# Remodelling a minibinder against a bacterial four-helix bundle

The target was a bacterial four-helix bundle protein, possibly one domain of a longer chain. Its binding site was a mostly helical surface, with aromatic and aliphatic side chains bordered by charged ones.

Target sequence: MKTFRTFRLASKFYKLCRALPLKGTMRDQLLRAASSIALNLAEGRGKSSLKDQRRFFHIALGSLRECQAIFILEELEESPAYKVLDSLGAHLYRLIQNMQ

Starting binder, 80 residues: SEEEALINYISGLDFMKNLIRQMIEQGTTKKSAIGVLSEAYGAVESEKVKALIKKLIKQISEIPESAVKSLFEKFLEEHQ

Here is the predicted structure of the unmutated complex.
Amino acid sequence: MKTFRTFRLASKFYKLCRALPLKGTMRDQLLRAASSIALNLAEGRGKSSLKDQRRFFHIALGSLRECQAIFILEELEESPAYKVLDSLGAHLYRLIQNMQ
Amino acid sequence: SEEEALINYISGLDFMKNLIRQMIEQGTTKKSAIGVLSEAYGAVESEKVKALIKKLIKQISEIPESAVKSLFEKFLEEHQ
């Protein structure tokens, strides 16, 4: 089984988030949300039913929206991580749309 | 470079640990845990982290469902 491209993008996003100048609770919240995107992508990919896949991909989307909010609140929209987050969102949106 | 390798190791291990913490919290099944770790194996850049993931996948495959949580907790303890 080859790599899941959207998962690889989520992994890259996580790595970039670690490099951001965030501290304390906000940093912990961002890293948790970022890893939650990856986790739910992998879980959704492994499900046999479309209903279960959609459920996990929608959870990943919620985590992605949480990441977006943190970037806006912390004024990090100019960072390379934000560009990757935007791309990740586009990929996730397409996954969800292609399911029905 | 040695510095880039260290950064990739630290970042990859931290990513792996966060995935494991969340799998414990969610009660992820043995089958799903192997799937998640297999995806992480393909995504991380550190050969040391890849080796840790591969070892953990093998260990999971050799134990019953009920023992997976304890194995994860031991892993997190060993790697702080």

All structures and outcomes here were predicted by computer, and none was checked by experiment.

The starting binder engaged the target mainly through two helices. On helix 1, F15 lay among target F7, S11, Y14 and A38, while binder L19 and M23 covered target L39. On helix 2, V36, E39 and A43 met a surface that included target F4, F7 and A42. Each step altered the current lead, meaning the best design up to that point.

## Step 1: D14W

D14W, placed in the starting design, shifted predicted binding very unfavorably. The helix 1 aspartate had formed a hydrogen bond with target Y14 and a salt bridge with target R18. The variant had no reliable bound arrangement, plausibly because bulky, neutral tryptophan could not replace those interactions. D14 stayed.

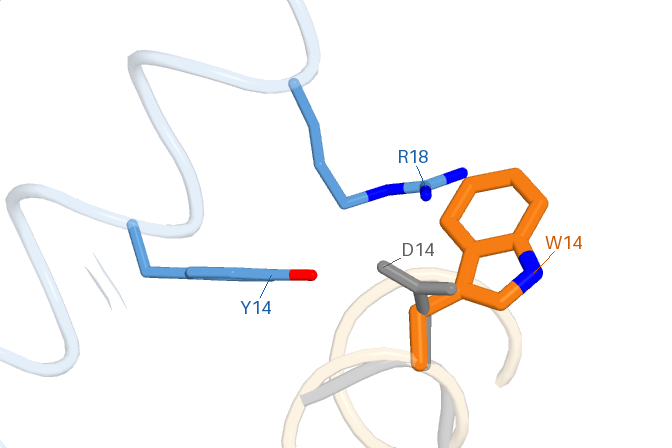
D14W overlaid on the earlier pose near target Y14 and R18, with the old side chain gray, the new one orange and target residues blue. Throughout, dashed lines are the polar contacts of just the one model drawn; the text counts only contacts that most of the models share.

## Step 2: S32D

Once S32D was introduced, the design became a weaker binder in the prediction. Serine, on helix 2, had hydrogen-bonded to target K47. Aspartate made a salt bridge there but also approached target E43, and repulsion between the acids may have outweighed the gain. The change was dropped.

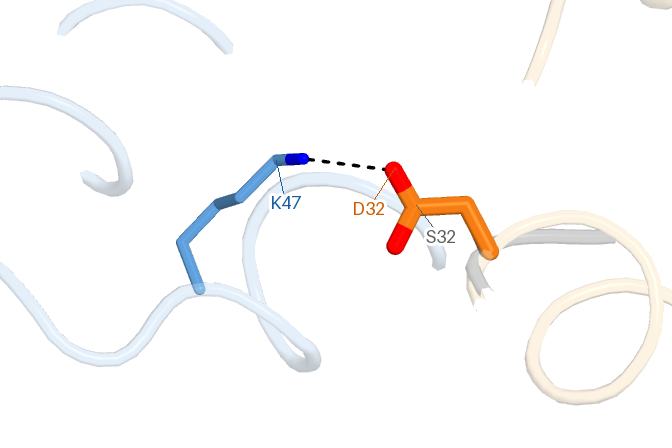
S32D beside target K47.

## Step 3: F15Y/G42Q

Variant F15Y/G42Q was predicted to lower affinity sharply and was discarded. It added a hydroxyl to the closely packed binder F15 and a side chain to G42 on helix 2, which had lacked lasting target contacts. The complex could not be modelled with confidence, and this step did not separate the two changes.

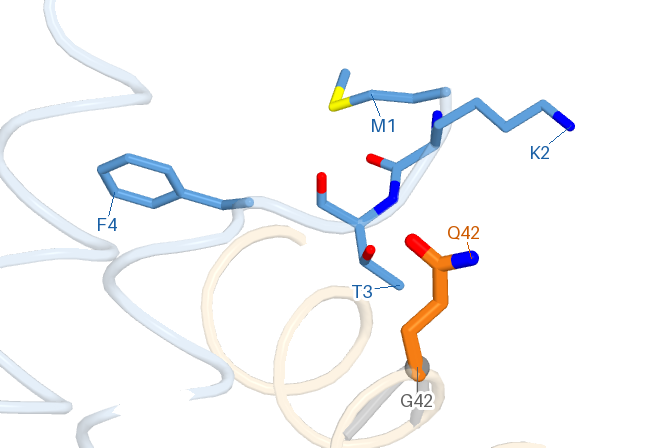
G42Q overlaid on the earlier pose near target M1, K2, T3 and F4.

## Step 4: A43N

Grafting A43N onto the current lead greatly loosened its predicted grip. Alanine had rested against target F7 and R8, whereas the asparagine variant found no dependable placement. A larger, polar group probably fitted poorly there, and alanine was retained.

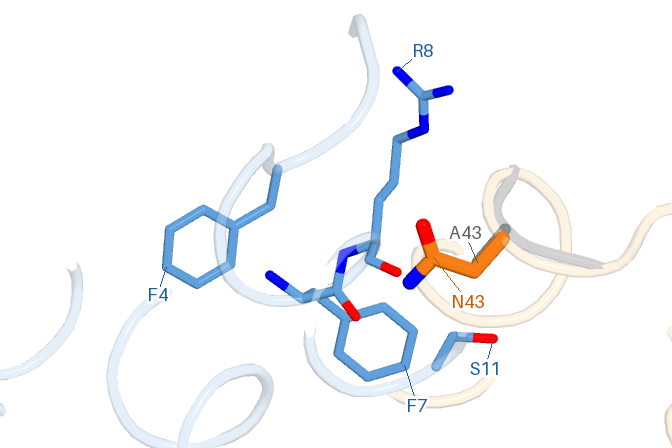
A43N superimposed on the earlier pose beside target F4, F7, R8 and S11.

## Step 5: S32G

S32G moved computed binding strongly in the unfavorable direction and was rejected. Glycine gave up the hydrogen bond to target K47 and made no lasting contact in return. Its flexibility may also have destabilized helix 2.

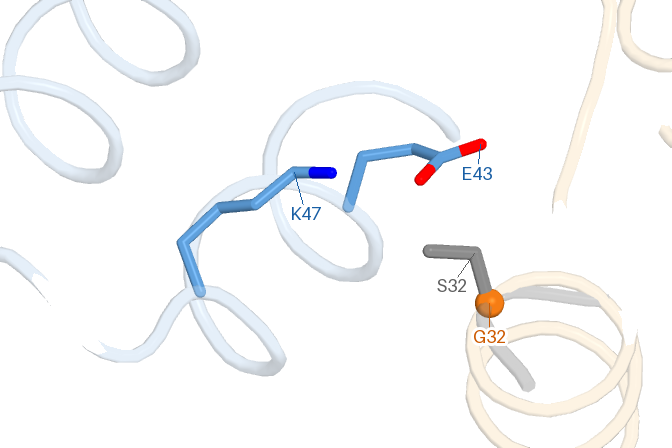
S32G near target E43 and K47.

## Step 6: F15H

With F15H, the design became a much weaker predicted binder, with no trustworthy bound structure. Histidine is smaller and more polar than phenylalanine, and probably suited the patch around target F7, Y14 and A38 poorly. The starting design remained the current lead.

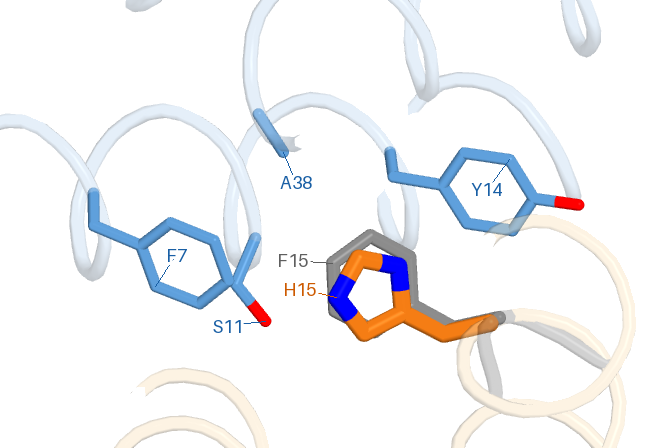
F15H overlaid on the earlier pose among target F7, S11, Y14 and A38.

## Step 7: Q26R

Variant Q26R was predicted to enhance affinity greatly. Glutamine, on helix 1, had only grazed target L39 and E43. Arginine lay against target L39, hydrogen-bonded to N40 and formed a salt bridge with E43, while binder L19 gained contact with target S35. A long aliphatic stem with a positive tip apparently suited a hydrophobic spot beside an acid. This became the current lead.

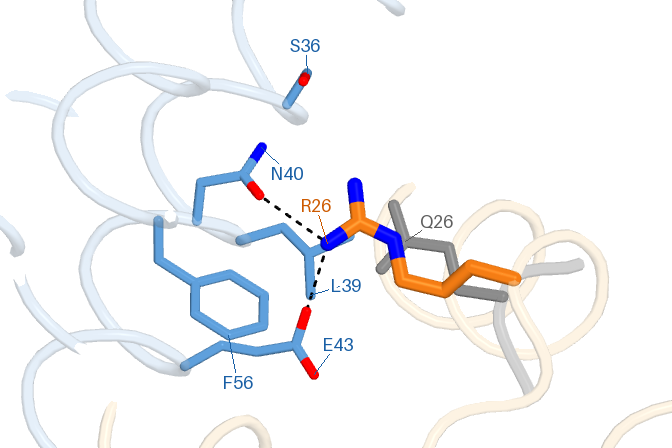
Q26R with target S36, L39, N40, E43 and F56.

## Step 8: F15L

Adding F15L to the current lead left its modelled grip about the same. Leucine still touched target S11, Y14 and S35, but not F7 or A38. Among several nearby adjustments, binder L19 switched from target S35 to A38, perhaps compensating. The change was not adopted.

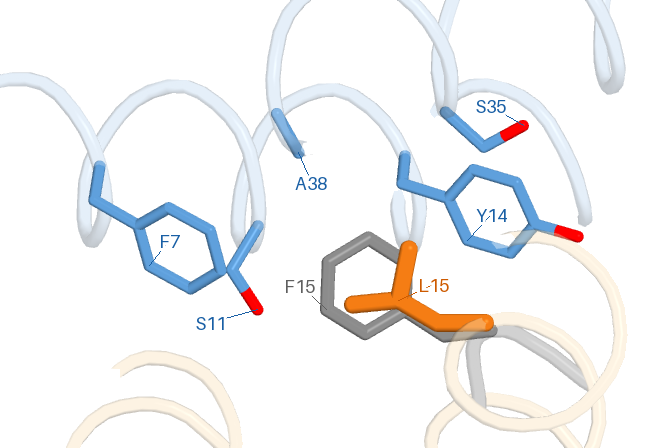
F15L among target F7, S11, Y14, S35 and A38.

## Step 9: L19Y/R26K

L19Y/R26K shifted predicted binding far for the worse, leaving the binder's placement uncertain. Tyrosine may have crowded target S35 and L39, where leucine had fitted, or lysine may have failed to reproduce arginine's bonds to target N40 and E43. Neither change was tested alone, and neither was kept.

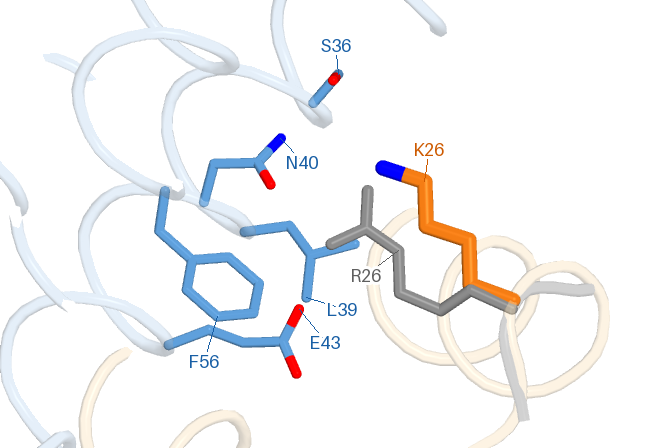
R26K overlaid on the earlier pose near target L39, N40 and E43.

## Step 10: F72M

Once F72M was introduced, the binder was predicted to be neither appreciably tighter nor weaker. This helix 4 position made no persistent target contact with either side chain. The current lead stood.

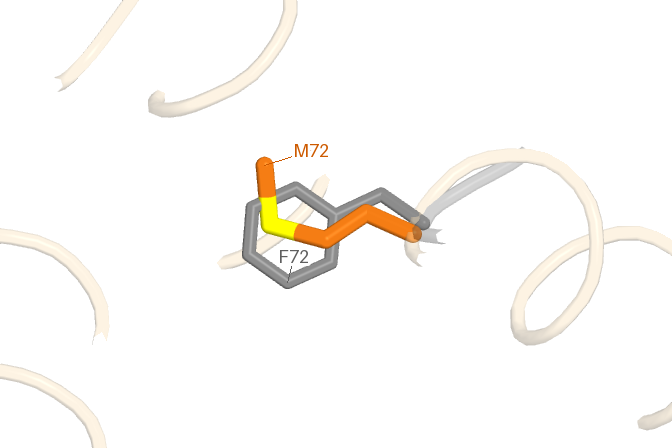
F72M, with no target residue near enough to draw.

## Step 11: E39L

Variant E39L was computed to be affinity-enhancing and became the current lead. Glutamate had formed a salt bridge with target R45 while lying against the nonpolar F4, F7 and A42. Leucine lost the bridge but packed against all of these residues, and binder A40 gained contact with target F7. Matching the hydrophobic surroundings seemed to matter more than pairing charges.

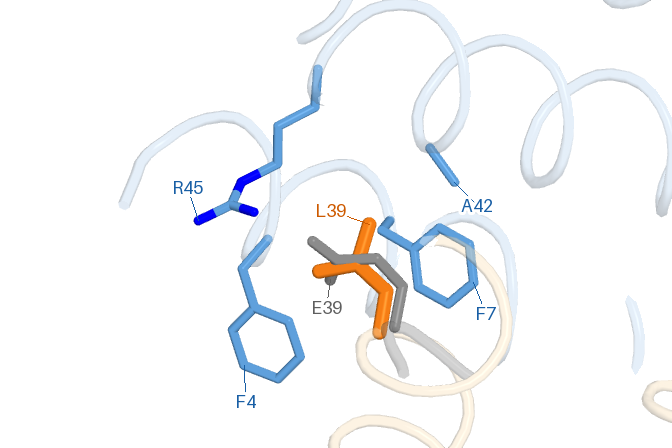
E39L against target F4, F7, A42 and R45.

## Step 12: F15L

Grafting F15L onto the current lead, which now carried Q26R/E39L, left its predicted grip essentially unchanged. Leucine again lost touch with target F7 and A38, while binder S32 gained a hydrogen bond to target E43. Phenylalanine stayed, although its ring appeared dispensable.

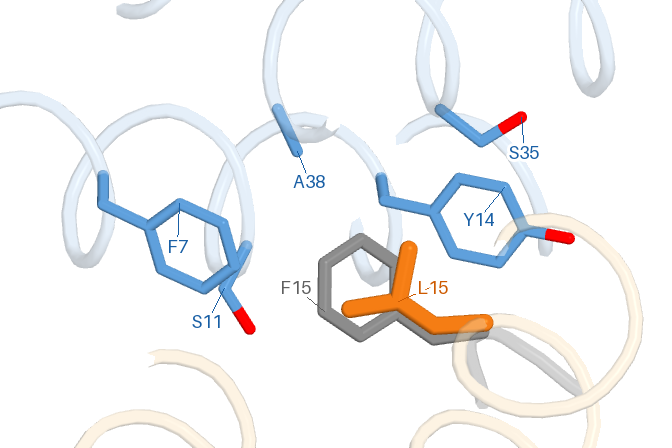
F15L beside target F7, S11, Y14, S35 and A38.

## Step 13: F15L/F72M

F15L/F72M left computed binding roughly where it was. Leucine retained contact with target S11, Y14 and S35, binder L19 picked up target A38, and methionine remained off the interface. Two individually neutral changes were also neutral together, and were not carried forward.

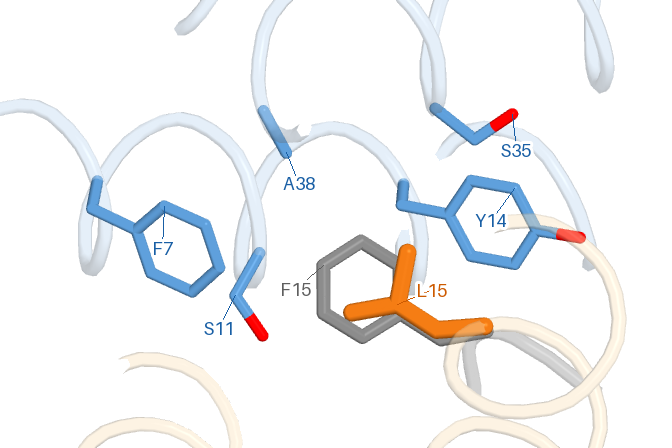
F15L, from F15L/F72M, near target F7, S11, Y14, S35 and A38.

## Step 14: F15L/S32N

With F15L/S32N, the design became a far weaker predicted binder and was set aside. Leucine packed as in its earlier appearances. Binder S32 had only brushed target E43 in this lead, whereas asparagine packed against it and formed a hydrogen bond. Since F15L alone had been neutral, S32N or the combination was probably responsible, though the contacts did not explain why.

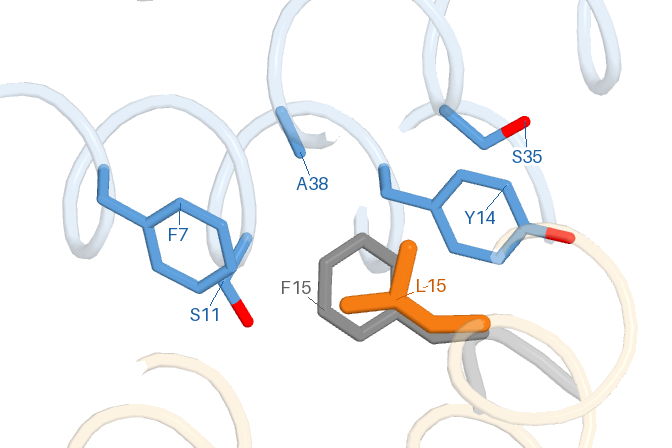
F15L, from F15L/S32N, near target F7, S11, Y14, S35 and A38.

## Step 15: F15Y

Variant F15Y was predicted to be strongly affinity-lowering and was dropped. Tyrosine hydrogen-bonded to target S11 but lost phenylalanine's contact with target F7. Binder A40 also parted from target F7, and binder S11 from target K15. Leucine had given up F7 harmlessly, so the likelier cost lay in accommodating a polar hydroxyl.

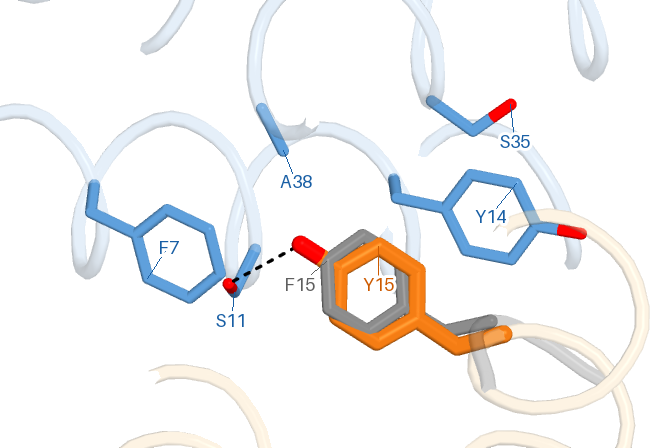
F15Y among target F7, S11, Y14, S35 and A38.

## Step 16: F15Y/R26H

Putting F15Y/R26H into the current lead severely loosened its expected grip, and no convincing complex emerged. F15Y had already been damaging alone. Histidine, shorter than arginine and mostly neutral, may also have forfeited the bonds to target N40 and E43. Both changes were discarded.

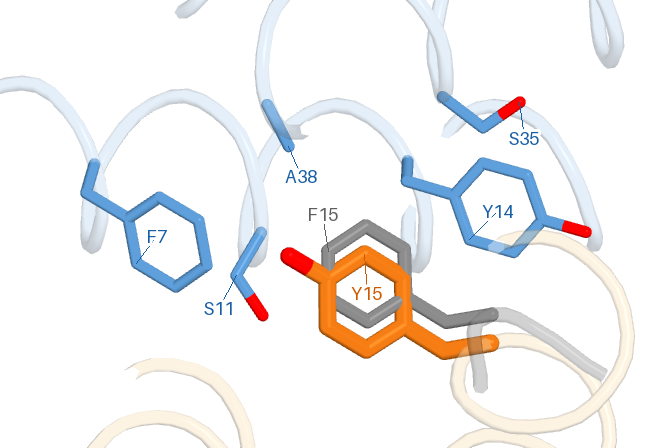
F15Y overlaid on the earlier pose near target F7, S11, Y14, S35 and A38.

## Step 17: L39F/S70D

L39F/S70D shifted predicted binding favorably and became the current lead. Phenylalanine kept leucine's contacts with target F4, F7, A42 and R45 and extended to M1 and T3, although binder A40 lost target F7. Binder position 70, on helix 4, had no lasting target contact before or after. Broader packing was a plausible explanation, but neither change was isolated.

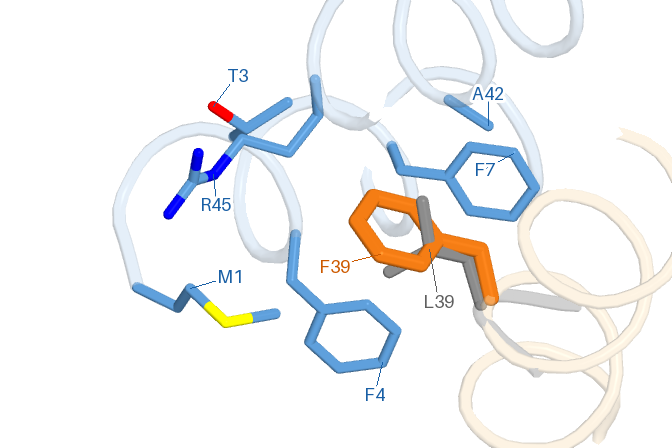
L39F against target M1, T3, F4, F7, A42 and R45.

## Step 18: R26P

Once R26P was introduced, the design became a much weaker binder in the prediction. Proline kept none of arginine's contacts with target L39, N40 and E43 and, lacking a backbone amide hydrogen, may also have distorted helix 1. Arginine stayed.

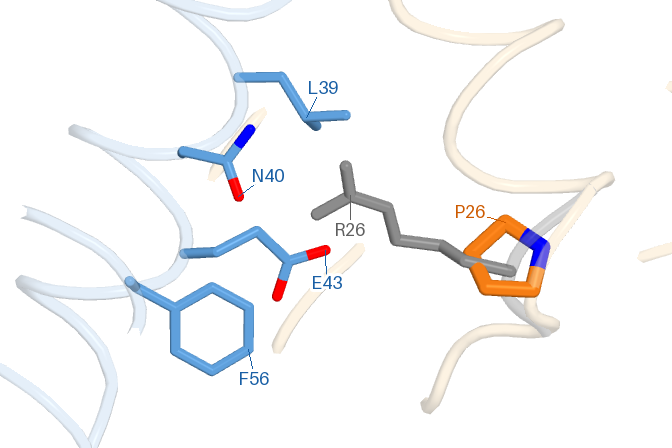
R26P near target L39, N40, E43 and F56.

## The final design: Q26R/E39F/S70D

The best design came from step 17. It had a confidently modelled interface and was predicted to bind far better than the start.

Final sequence: SEEEALINYISGLDFMKNLIRQMIERGTTKKSAIGVLSFAYGAVESEKVKALIKKLIKQISEIPESAVKDLFEKFLEEHQ

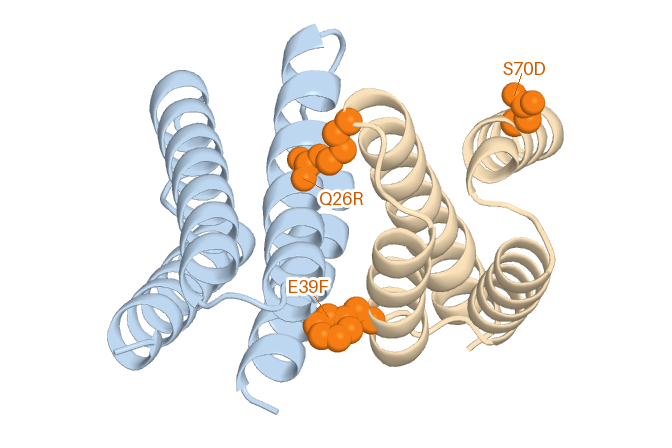
The final complex, with the target pale blue, the binder pale orange and side chains that differ from the start as orange spheres.

## What the predictions favored against this target

The predictions favored a hydrophobic center. Binder position 15 accepted phenylalanine or leucine, while L19, M23 and V36 covered target L39. At binder position 39, facing target F4 and F7, leucine outperformed glutamate, and phenylalanine did best, though only tested alongside S70D.

Around that center, they favored complementary charges: arginine at binder position 26 for target N40 and E43, and aspartate at binder position 14 for target Y14 and R18. Binder N8, N18, Q22, E25 and E45 supplied further polar contacts but were never varied.

They disfavored histidine or tyrosine at binder position 15, tryptophan at 14, asparagine in place of the small A43, and every tested variant that replaced S32 or R26. A new hydrogen bond or salt bridge did not guarantee better predicted binding; the whole side chain apparently had to suit its surroundings.